The surface this binder covers is mixed. Greasy and aromatic side chains on the target's helices lie beside a sheet edge that offers both apolar residues and exposed backbone, with several arginines around them. The target is a TonB family protein from Lewinellaceae, and the binder is a 78-residue minibinder made of two helices joined by a loop. Every structure and every change in binding described here is a model's prediction; none has been observed in an experiment.

Target sequence: MLPARSPYLRLSLFLSLFCSTFAVGYYASTPTVVESPPYACKLYLNRPVEVPGREIHQLVDQMPVFPGAGCRSLSFYDDRKECGEQALMEYVYSHLEYPKTARQNAVTGVAVVSFVVEPDGTLSTIRVLRDPGAGTGEAAAEVIRRMQKDNLRWEPGLLDGRDVRVRFNLPVRFDLR

Starting binder sequence: EALEEFEEELRELESMKNQMMSMLLLMYRYGGEDESEEERERRLEEDAEELLEILEEELDEMMEEFYEELEEEERRRR

Backbone model:
Amino acid sequence: MLPARSPYLRLSLFLSLFCSTFAVGYYASTPTVVESPPYACKLYLNRPVEVPGREIHQLVDQMPVFPGAGCRSLSFYDDRKECGEQALMEYVYSHLEYPKTARQNAVTGVAVVSFVVEPDGTLSTIRVLRDPGAGTGEAAAEVIRRMQKDNLRWEPGLLDGRDVRVRFNLPVRFDLR
Amino acid sequence: EALEEFEEELRELESMKNQMMSMLLLMYRYGGEDESEEERERRLEEDAEELLEILEEELDEMMEEFYEELEEEERRRR
Repeated sequence: MLPARSPYLRLSLFLSLFCSTFAVGYYASTPTVVESPPYACKLYLNRPVEVPGREIHQLVDQMPVFPGAGCRSLSFYDDRKECGEQALMEYVYSHLEYPKTARQNAVTGVAVVSFVVEPDGTLSTIRVLRDPGAGTGEAAAEVIRRMQKDNLRWEPGLLDGRDVRVRFNLPVRFDLR
Repeated sequence: EALEEFEEELRELESMKNQMMSMLLLMYRYGGEDESEEERERRLEEDAEELLEILEEELDEMMEEFYEELEEEERRRR
């Protein structure tokens, strides 16, 4: 009987939770050196944030909330969260423009846009994590830029009673129905 | 140590997964009236698989970093 504290037992349980298979042979045949392609770009993207107060959090006590109409007056976070999520979907699909080339080529799928909600409720560091192609990733990012232009102020995330910088990952579906 | 850092990174990855899947479910409910339930379920599965690719890439990077740190810890003990 294997001990319950084995690191391999924990990894096995984690992998089964994802219900996906990782290609273990991938490590045996693939070099891990990543210096050949955009060397300077990797350094900027992977540089740790060591300045106090500049850390970007992914795990927080309360996630940021989109400033939907009437949502901010609700007393409880769970109510504001639900209100804000519905308003966010309405905002996204009201402002999303399907690129002409994507429509002509029947490009569909889910784009993922990542951005940071700052403690003052502004948005920064907009990146496209997944791009179905033909301009769909950029179209999704433009919705977030529209929020900046409209001066929308999100409710910031909370960690240990403080407003913190939080990374928000927003999937946006492009569907031709 | 390396194990503690890896476990913290796993919790952060799980938070990212939960956030993205929660938003995906909202998209399912928001746009679902004009489709059969079978069409919506198929689209949800396809969308979820696409999002899982992002998480798999992140986990691969975390696994590589973890094994490198384990090797460093073994060298320090010797």

In the starting model, the binder's helix 1 runs past the target's Gln58, Leu59 and Asn169 towards Met89 and Tyr93. Helix 2 sets acids against the target's Arg130 and Arg173, and apolar residues against Val112 and Phe14. Each mutant is compared with the reference, the best design so far, and replaces it only by coming out ahead.

### Mutant 1: Glu35 to Asp, Glu64 to Asp

One change is in the loop, the other late in helix 2. The prediction separates this mutant from the reference by nothing meaningful, so the reference stays. Glu35 sits near the target's Asp175, an unfavorable pairing of like charges. Asp35 remains there but also forms a salt bridge with the target's Arg177. Residue 64 has no steady contact either way. Both changes keep the charge, which may be why little moves.

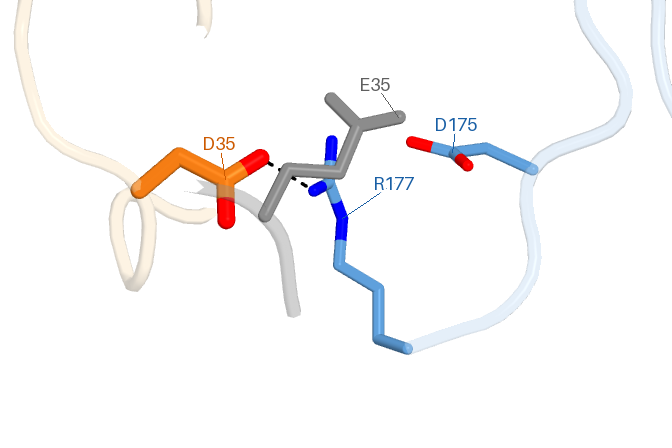
Glu35 to Asp beside the target's Asp175 and Arg177, with the old side chain gray, the new one orange and target residues blue. In every panel, a dashed line is a polar contact in that particular model; the text counts only contacts that most of the models share.

### Mutant 2: Glu7 to Asp, Glu35 to Asp

The loop change returns, now with one early in helix 1. Again the mutant ranks level with the reference, which is kept. Residue 7 touches nothing steadily before or after. This time Asp35 makes no steady contact at all, losing even its closeness to the target's Asp175. The loop acid seems loosely held, so its contacts are weak evidence for or against it.

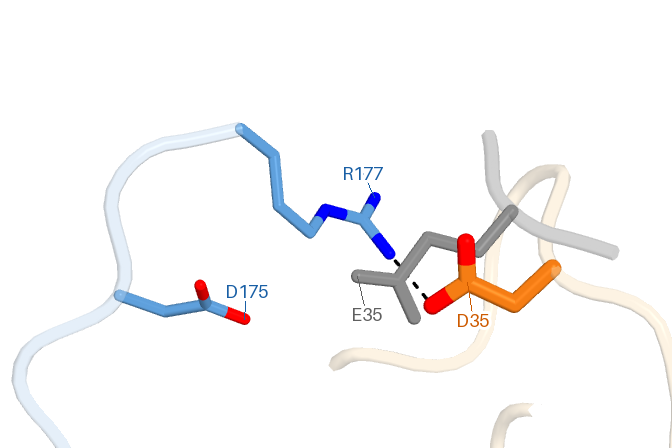
Glu35 to Asp in the second mutant, with the target's Asp175 and Arg177.

### Mutant 3: Ser15 to Thr, Asp47 to Leu

Ser15 lies in helix 1 and Asp47 in helix 2. This mutant is a far poorer predicted binder, and the reference stands. In the reference, Ser15 hydrogen-bonds to the backbone of the target's Gln58 and rests on Leu59, while Asp47 touches Val110 and forms a salt bridge with Arg173. The model finds no reliable placement for the mutant. Leucine cannot pair with an arginine, a plausible part of the loss, though the two changes are not separated.

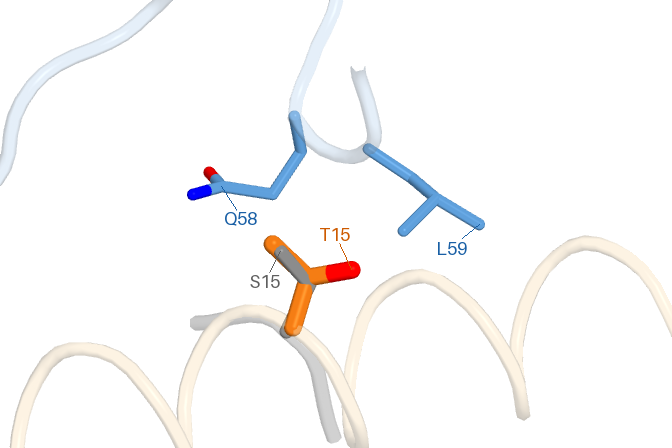
Ser15 to Thr, laid onto the earlier design's pose, near the target's Gln58 and Leu59.

### Mutant 4: Glu7 to Ile, Ile54 to Leu

Here an exposed acid in helix 1 becomes apolar, and an apolar residue in helix 2 changes shape. The predicted binding is essentially unchanged, and the reference remains. Residue 7 still has no steady partner. Ile54 lies against the target's Val112 and Arg130; Leu54 keeps Val112 and trades Arg130 for Leu129. The swap preserves size and greasiness, which probably explains the tie.

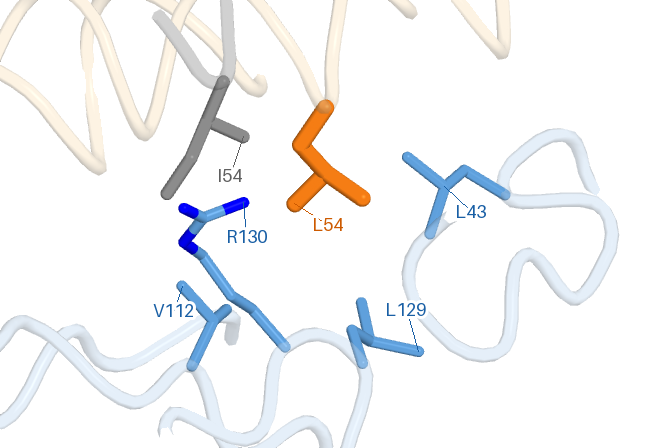
Ile54 to Leu among the target's Leu43, Val112, Leu129 and Arg130.

### Mutant 5: Glu7 to Leu, Leu52 to Pro

The second change puts a proline in the middle of helix 2. The result is a large predicted loss, so the reference is retained. Leu52 only grazes the target's Phe18, and residue 7 has no steady contact, so lost contacts explain little. The model cannot place the mutant reliably. Proline disrupts helices, and that is the likelier cause.

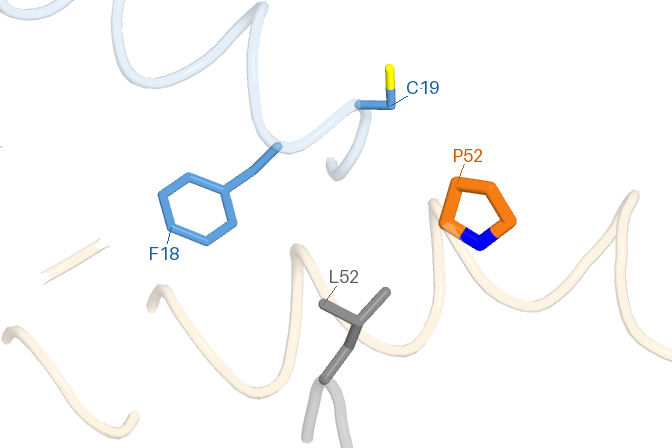
Leu52 to Pro, laid onto the earlier design's pose, near the target's Phe18 and Cys19.

### Mutant 6: Asp34 to Ala, Asp47 to Glu

A loop acid is removed, and the acid at 47 is lengthened. The mutant neither gains nor loses noticeably in the prediction, and the reference carries on. Asp34 has no steady contact to give up. Glu47 keeps both the salt bridge with the target's Arg173 and the contact with Val110. Retaining the negative charge there may be what matters, since the longer side chain is tolerated.

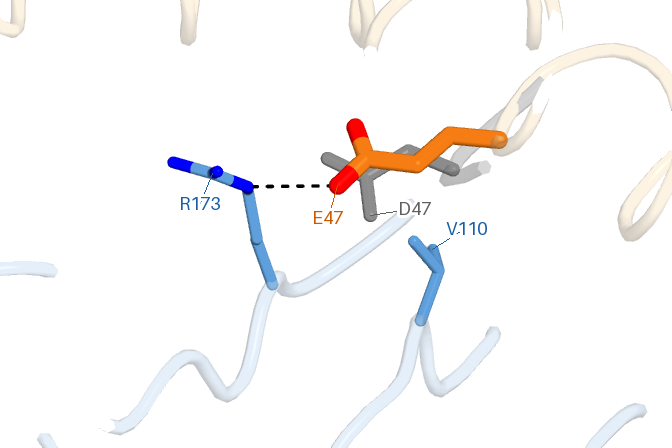
Asp47 to Glu beside the target's Val110 and Arg173.

### Mutant 7: Met16 to Leu, Arg43 to Lys

Both changes are conservative, one in each helix. Even so, the mutant comes out behind in the prediction and is set aside. Met16 covers the target's Gln58 and Asn169; Leu16 keeps Asn169 but swaps Gln58 for Leu43. Lys43 preserves the salt bridge with the target's Asp175. Elsewhere, the binder's Glu53 loses its salt bridge with Arg130. The shifted pose may cost more than either swap, but the contacts do not settle it.

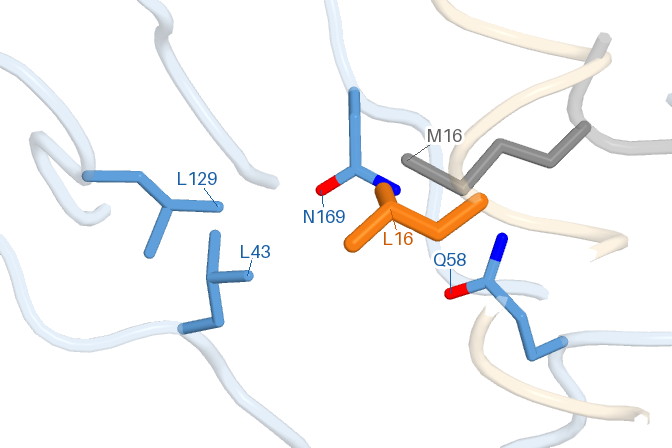
Met16 to Leu near the target's Leu43, Gln58, Leu129 and Asn169.

### Mutant 8: Leu3 to Val, Leu59 to Glu

Residue 3 is near the start of helix 1, and residue 59 is well along helix 2. The mutant is predicted to bind more weakly, leaving the reference in place. Residue 3 has no steady contact in either version. Leu59 rests on the target's Phe14, whereas Glu59 touches nothing steadily. A charged side chain suits an aromatic, greasy patch poorly, a likely contributor to the loss.

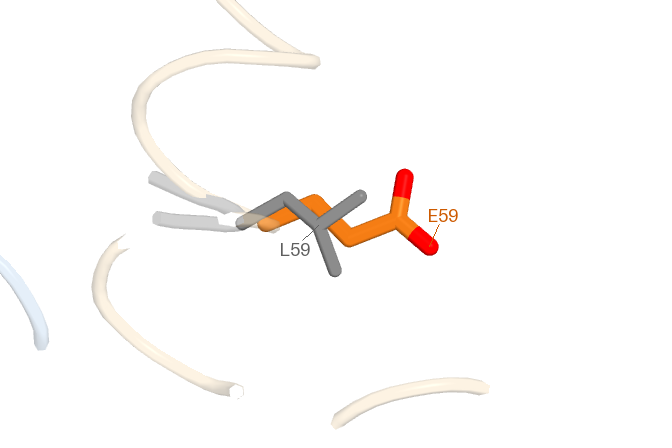
Leu59 to Glu, with the old binder laid onto the new pose; no target residue is close enough to be drawn.

### Mutant 9: Glu7 to Val, Leu59 to Trp

Position 59 now receives a large aromatic, alongside another apolar residue at 7. This too is a poorer predicted binder, and the reference holds. Trp59 leaves the target's Phe14 and lies on Leu15 instead, while Val7 finds no steady contact. Tryptophan is greasy enough for the patch, so its bulk may be the difficulty.

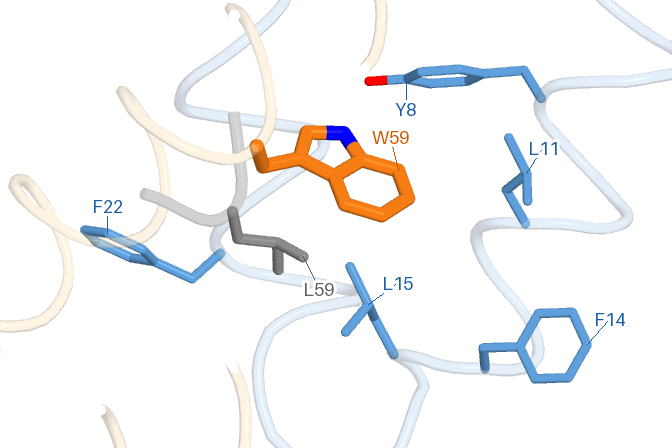
Leu59 to Trp among the target's Tyr8, Leu11, Phe14, Leu15 and Phe22.

### Mutant 10: Asp47 to Gln, Glu53 to Tyr

Two helix 2 acids are replaced by uncharged residues. The mutant falls far behind in the prediction, and the reference is unchanged. Asp47 pairs with the target's Arg173, and Glu53 with Arg130. Again the model gives no trustworthy placement. Removing two negative charges that face arginines is a reasonable explanation, but the shares of the two changes remain unknown.

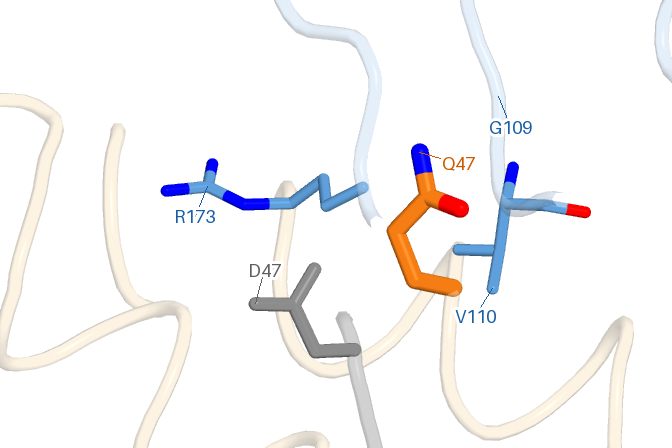
Asp47 to Gln near the target's Gly109, Val110 and Arg173.

### Mutant 11: Met16 to Ser, Arg43 to Tyr

Positions 16 and 43 change together once more, this time drastically. A predicted loss follows, and the reference stays. Ser16 gives up Met16's broad contact with the target's Gln58 and Asn169 for a hydrogen bond to Asn169. Tyr43 still touches Arg173 but loses the salt bridge with Asp175. Less buried surface and one fewer charge pair could both contribute.

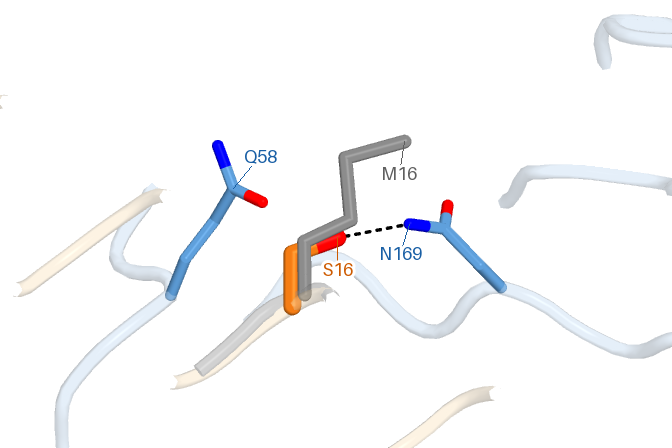
Met16 to Ser, with the old binder laid onto the new pose, near the target's Gln58 and Asn169.

### Mutant 12: Ser22 to Gln, Leu26 to Val

Both changes sit in helix 1, about one turn apart. The mutant comes out ahead in the prediction and becomes the new reference, carrying both changes forward. Ser22 merely brushes the target's Glu85, while Gln22 hydrogen-bonds to it. Val26 keeps contact with Glu85 but loses Met89. The longer polar side chain offers a natural reason for the gain, though Val26 arrives with it.

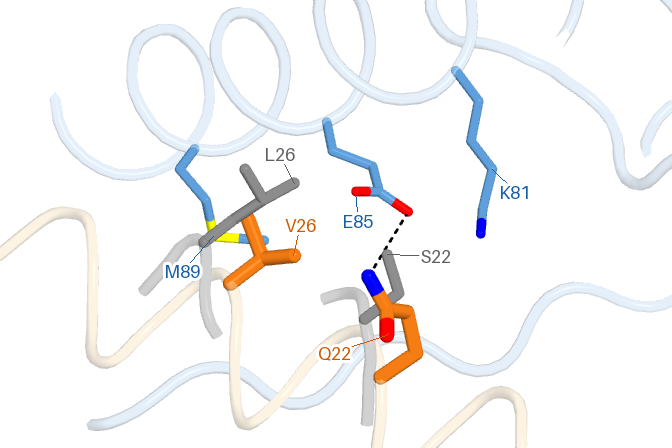
Ser22 to Gln and Leu26 to Val beside the target's Lys81, Glu85 and Met89.

### Mutant 13: Glu14 to Ile, Tyr28 to Glu

Helix 1 loses an acid at 14 and gains one at 28. The mutant is predicted to bind more weakly than the new reference, which is kept. Glu28 does form a salt bridge with the target's Arg173, which Tyr28 only skims. Yet the binder's Arg43 loses its salt bridge with Asp175, so one charge pair may simply replace another. Residue 14 has only faint contact throughout.

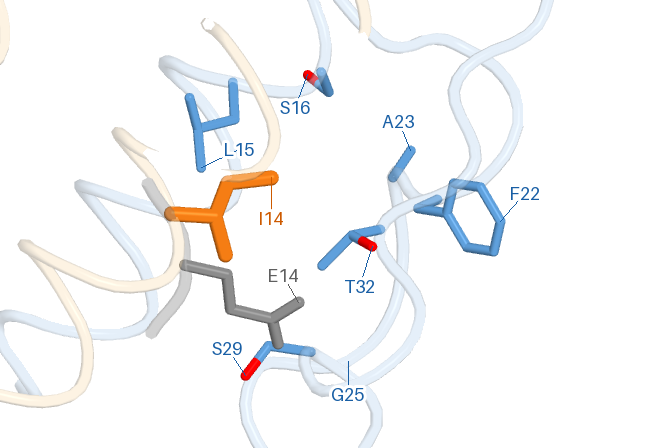
Glu14 to Ile near the target's Leu15, Ser16, Phe22, Ala23, Gly25, Ser29 and Thr32.

### Mutant 14: Ser15 to Ala, Glu65 to Gln

A small polar residue in helix 1 loses its hydroxyl, and an acid late in helix 2 loses its charge. This is a better predicted binder, and it becomes the reference with both changes. Ala15 gives up the hydrogen bond to the backbone of the target's Gln58 but still rests on Gln58 and Leu59. Gln65 drops Glu65's contact with Leu45. The contacts lost do not explain the gain; alanine's fit against greasy Leu59 may help.

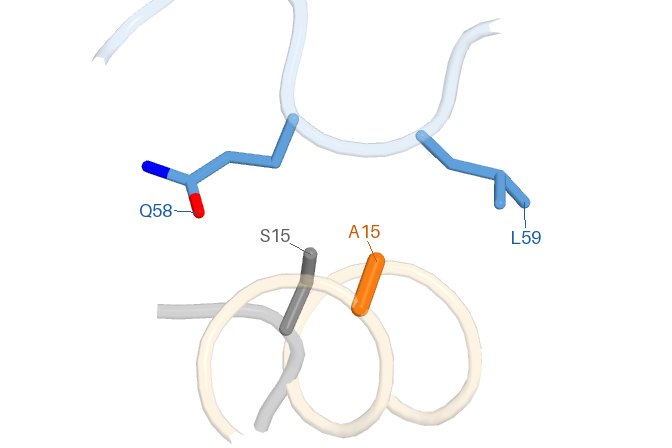
Ser15 to Ala beside the target's Gln58 and Leu59.

### Mutant 15: Leu3 to Phe, Glu41 to Pro

One change enlarges a residue at the start of helix 1; the other places a proline near the start of helix 2. The prediction shows no real difference, so the reference remains. Phe3 has no steady contact, as before. Pro41 loses Glu41's salt bridge with the target's Arg5, while the binder's Phe6 gains contact with Leu13. That exchange may balance out.

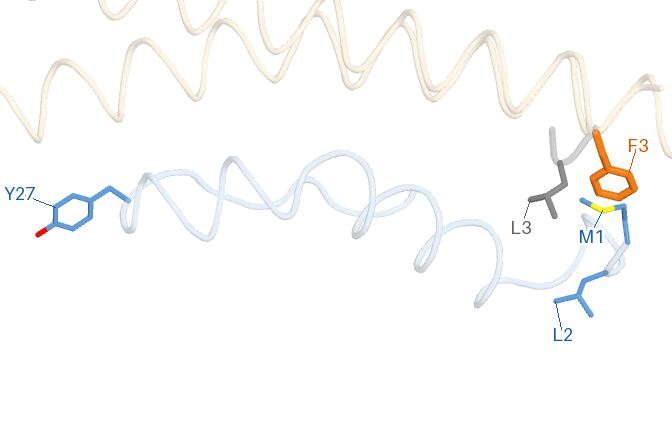
Leu3 to Phe near the target's Met1, Leu2 and Tyr27.

### Mutant 16: Gly31 to Leu, Asp60 to Glu

Gly31 closes helix 1, and Asp60 lies in helix 2. The pair brings a predicted gain, and the mutant becomes the reference. Gly31 has no steady contact, whereas Leu31 lies against the target's Tyr93. Residue 60 touches nothing steadily before or after. New apolar contact with an aromatic ring is the likeliest source of the improvement, though the changes are not tested apart.

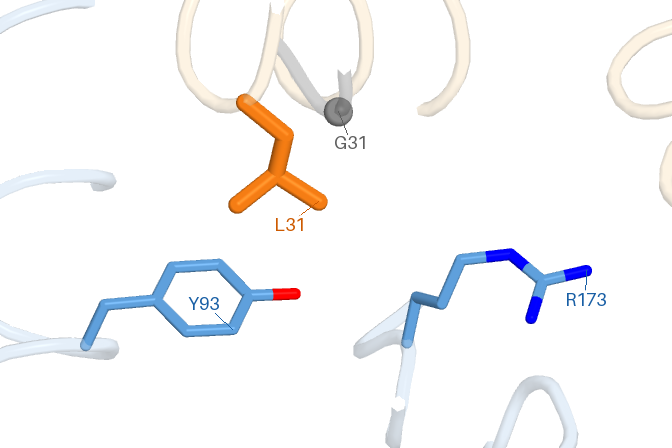
Gly31 to Leu beside the target's Tyr93 and Arg173.

### Mutant 17: Gln19 to Asn, Arg43 to Gln

Helix 1 gets a shorter amide, and helix 2 loses a positive charge. Predicted binding holds level, and the reference is not replaced. Asn19 retains hydrogen bonds to both the side chain and the backbone of the target's Asn169. Gln43 loses the salt bridge with Asp175 but rests on Arg173. Keeping the amide at 19 probably preserves the key polar contacts.

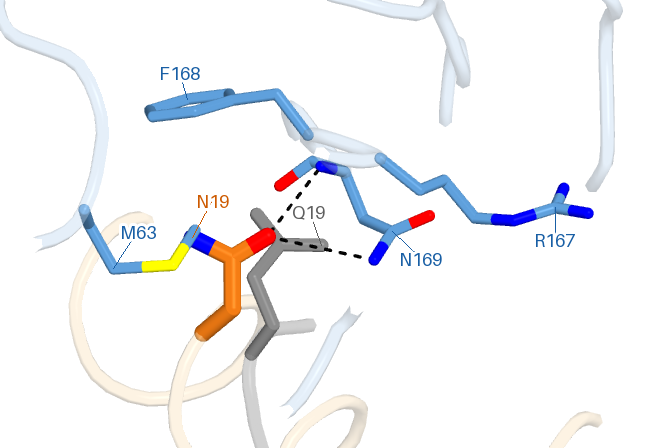
Gln19 to Asn near the target's Met63, Arg167, Phe168 and Asn169.

### Mutant 18: Glu50 to Gln, Glu57 to Gln

Two acids in helix 2 become neutral amides. The mutant matches the reference in the prediction without passing it, so the reference stands. Glu50 forms a salt bridge with the target's Arg130; Gln50 replaces it with a hydrogen bond and stays in contact. Residue 57 has no steady partner. The polar link that survives may offset the lost charge.

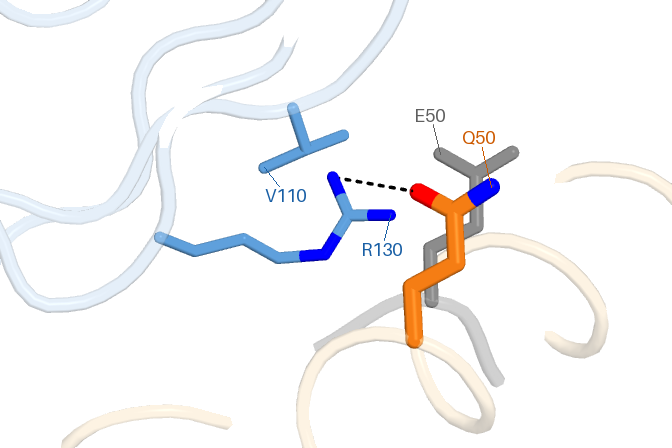
Glu50 to Gln beside the target's Val110 and Arg130.

### The best design and what the target wants

The overall best is mutant 16, which combines Ser15 to Ala, Ser22 to Gln, Leu26 to Val, Gly31 to Leu, Asp60 to Glu and Glu65 to Gln. It is predicted to bind far more tightly than the starting design.

Final binder sequence: EALEEFEEELRELEAMKNQMMQMLLVMYRYLGEDESEEERERRLEEDAEELLEILEEELEEMMEQFYEELEEEERRRR

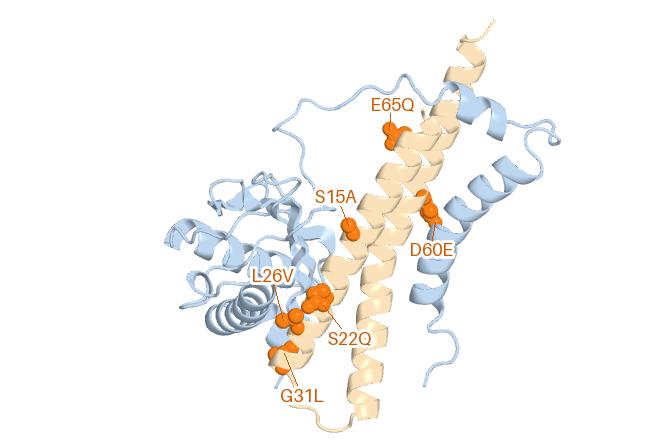
The whole final complex, with the target pale blue, the binder pale orange and the side chains that differ from the start as orange spheres.

The predictions favor a helix 1 that is apolar where it meets the target's Leu59, Met89 and Tyr93, and polar where it meets Glu85 and Asn169. Ala15, Gln22, Val26 and Leu31 all arrive in improved designs, though each with a partner change. An amide at 19 suits Asn169, and Met16 looks worth keeping, since both replacements accompany losses.

On helix 2, an acid at 47 is the clearest request: Glu is tolerated opposite Arg173, while Leu and Gln both appear in failures. Glu53 may matter similarly for Arg130, but Glu50 can apparently become Gln. Position 54 accepts Ile or Leu against Val112. Leu59 is favored over Glu or Trp near Phe14, though losing that one contact is not always costly.

The predictions advise against proline in the middle of helix 2, and against judging a change by one new salt bridge, as Glu28 shows. Positions without steady contacts, such as 7, offer little to gain.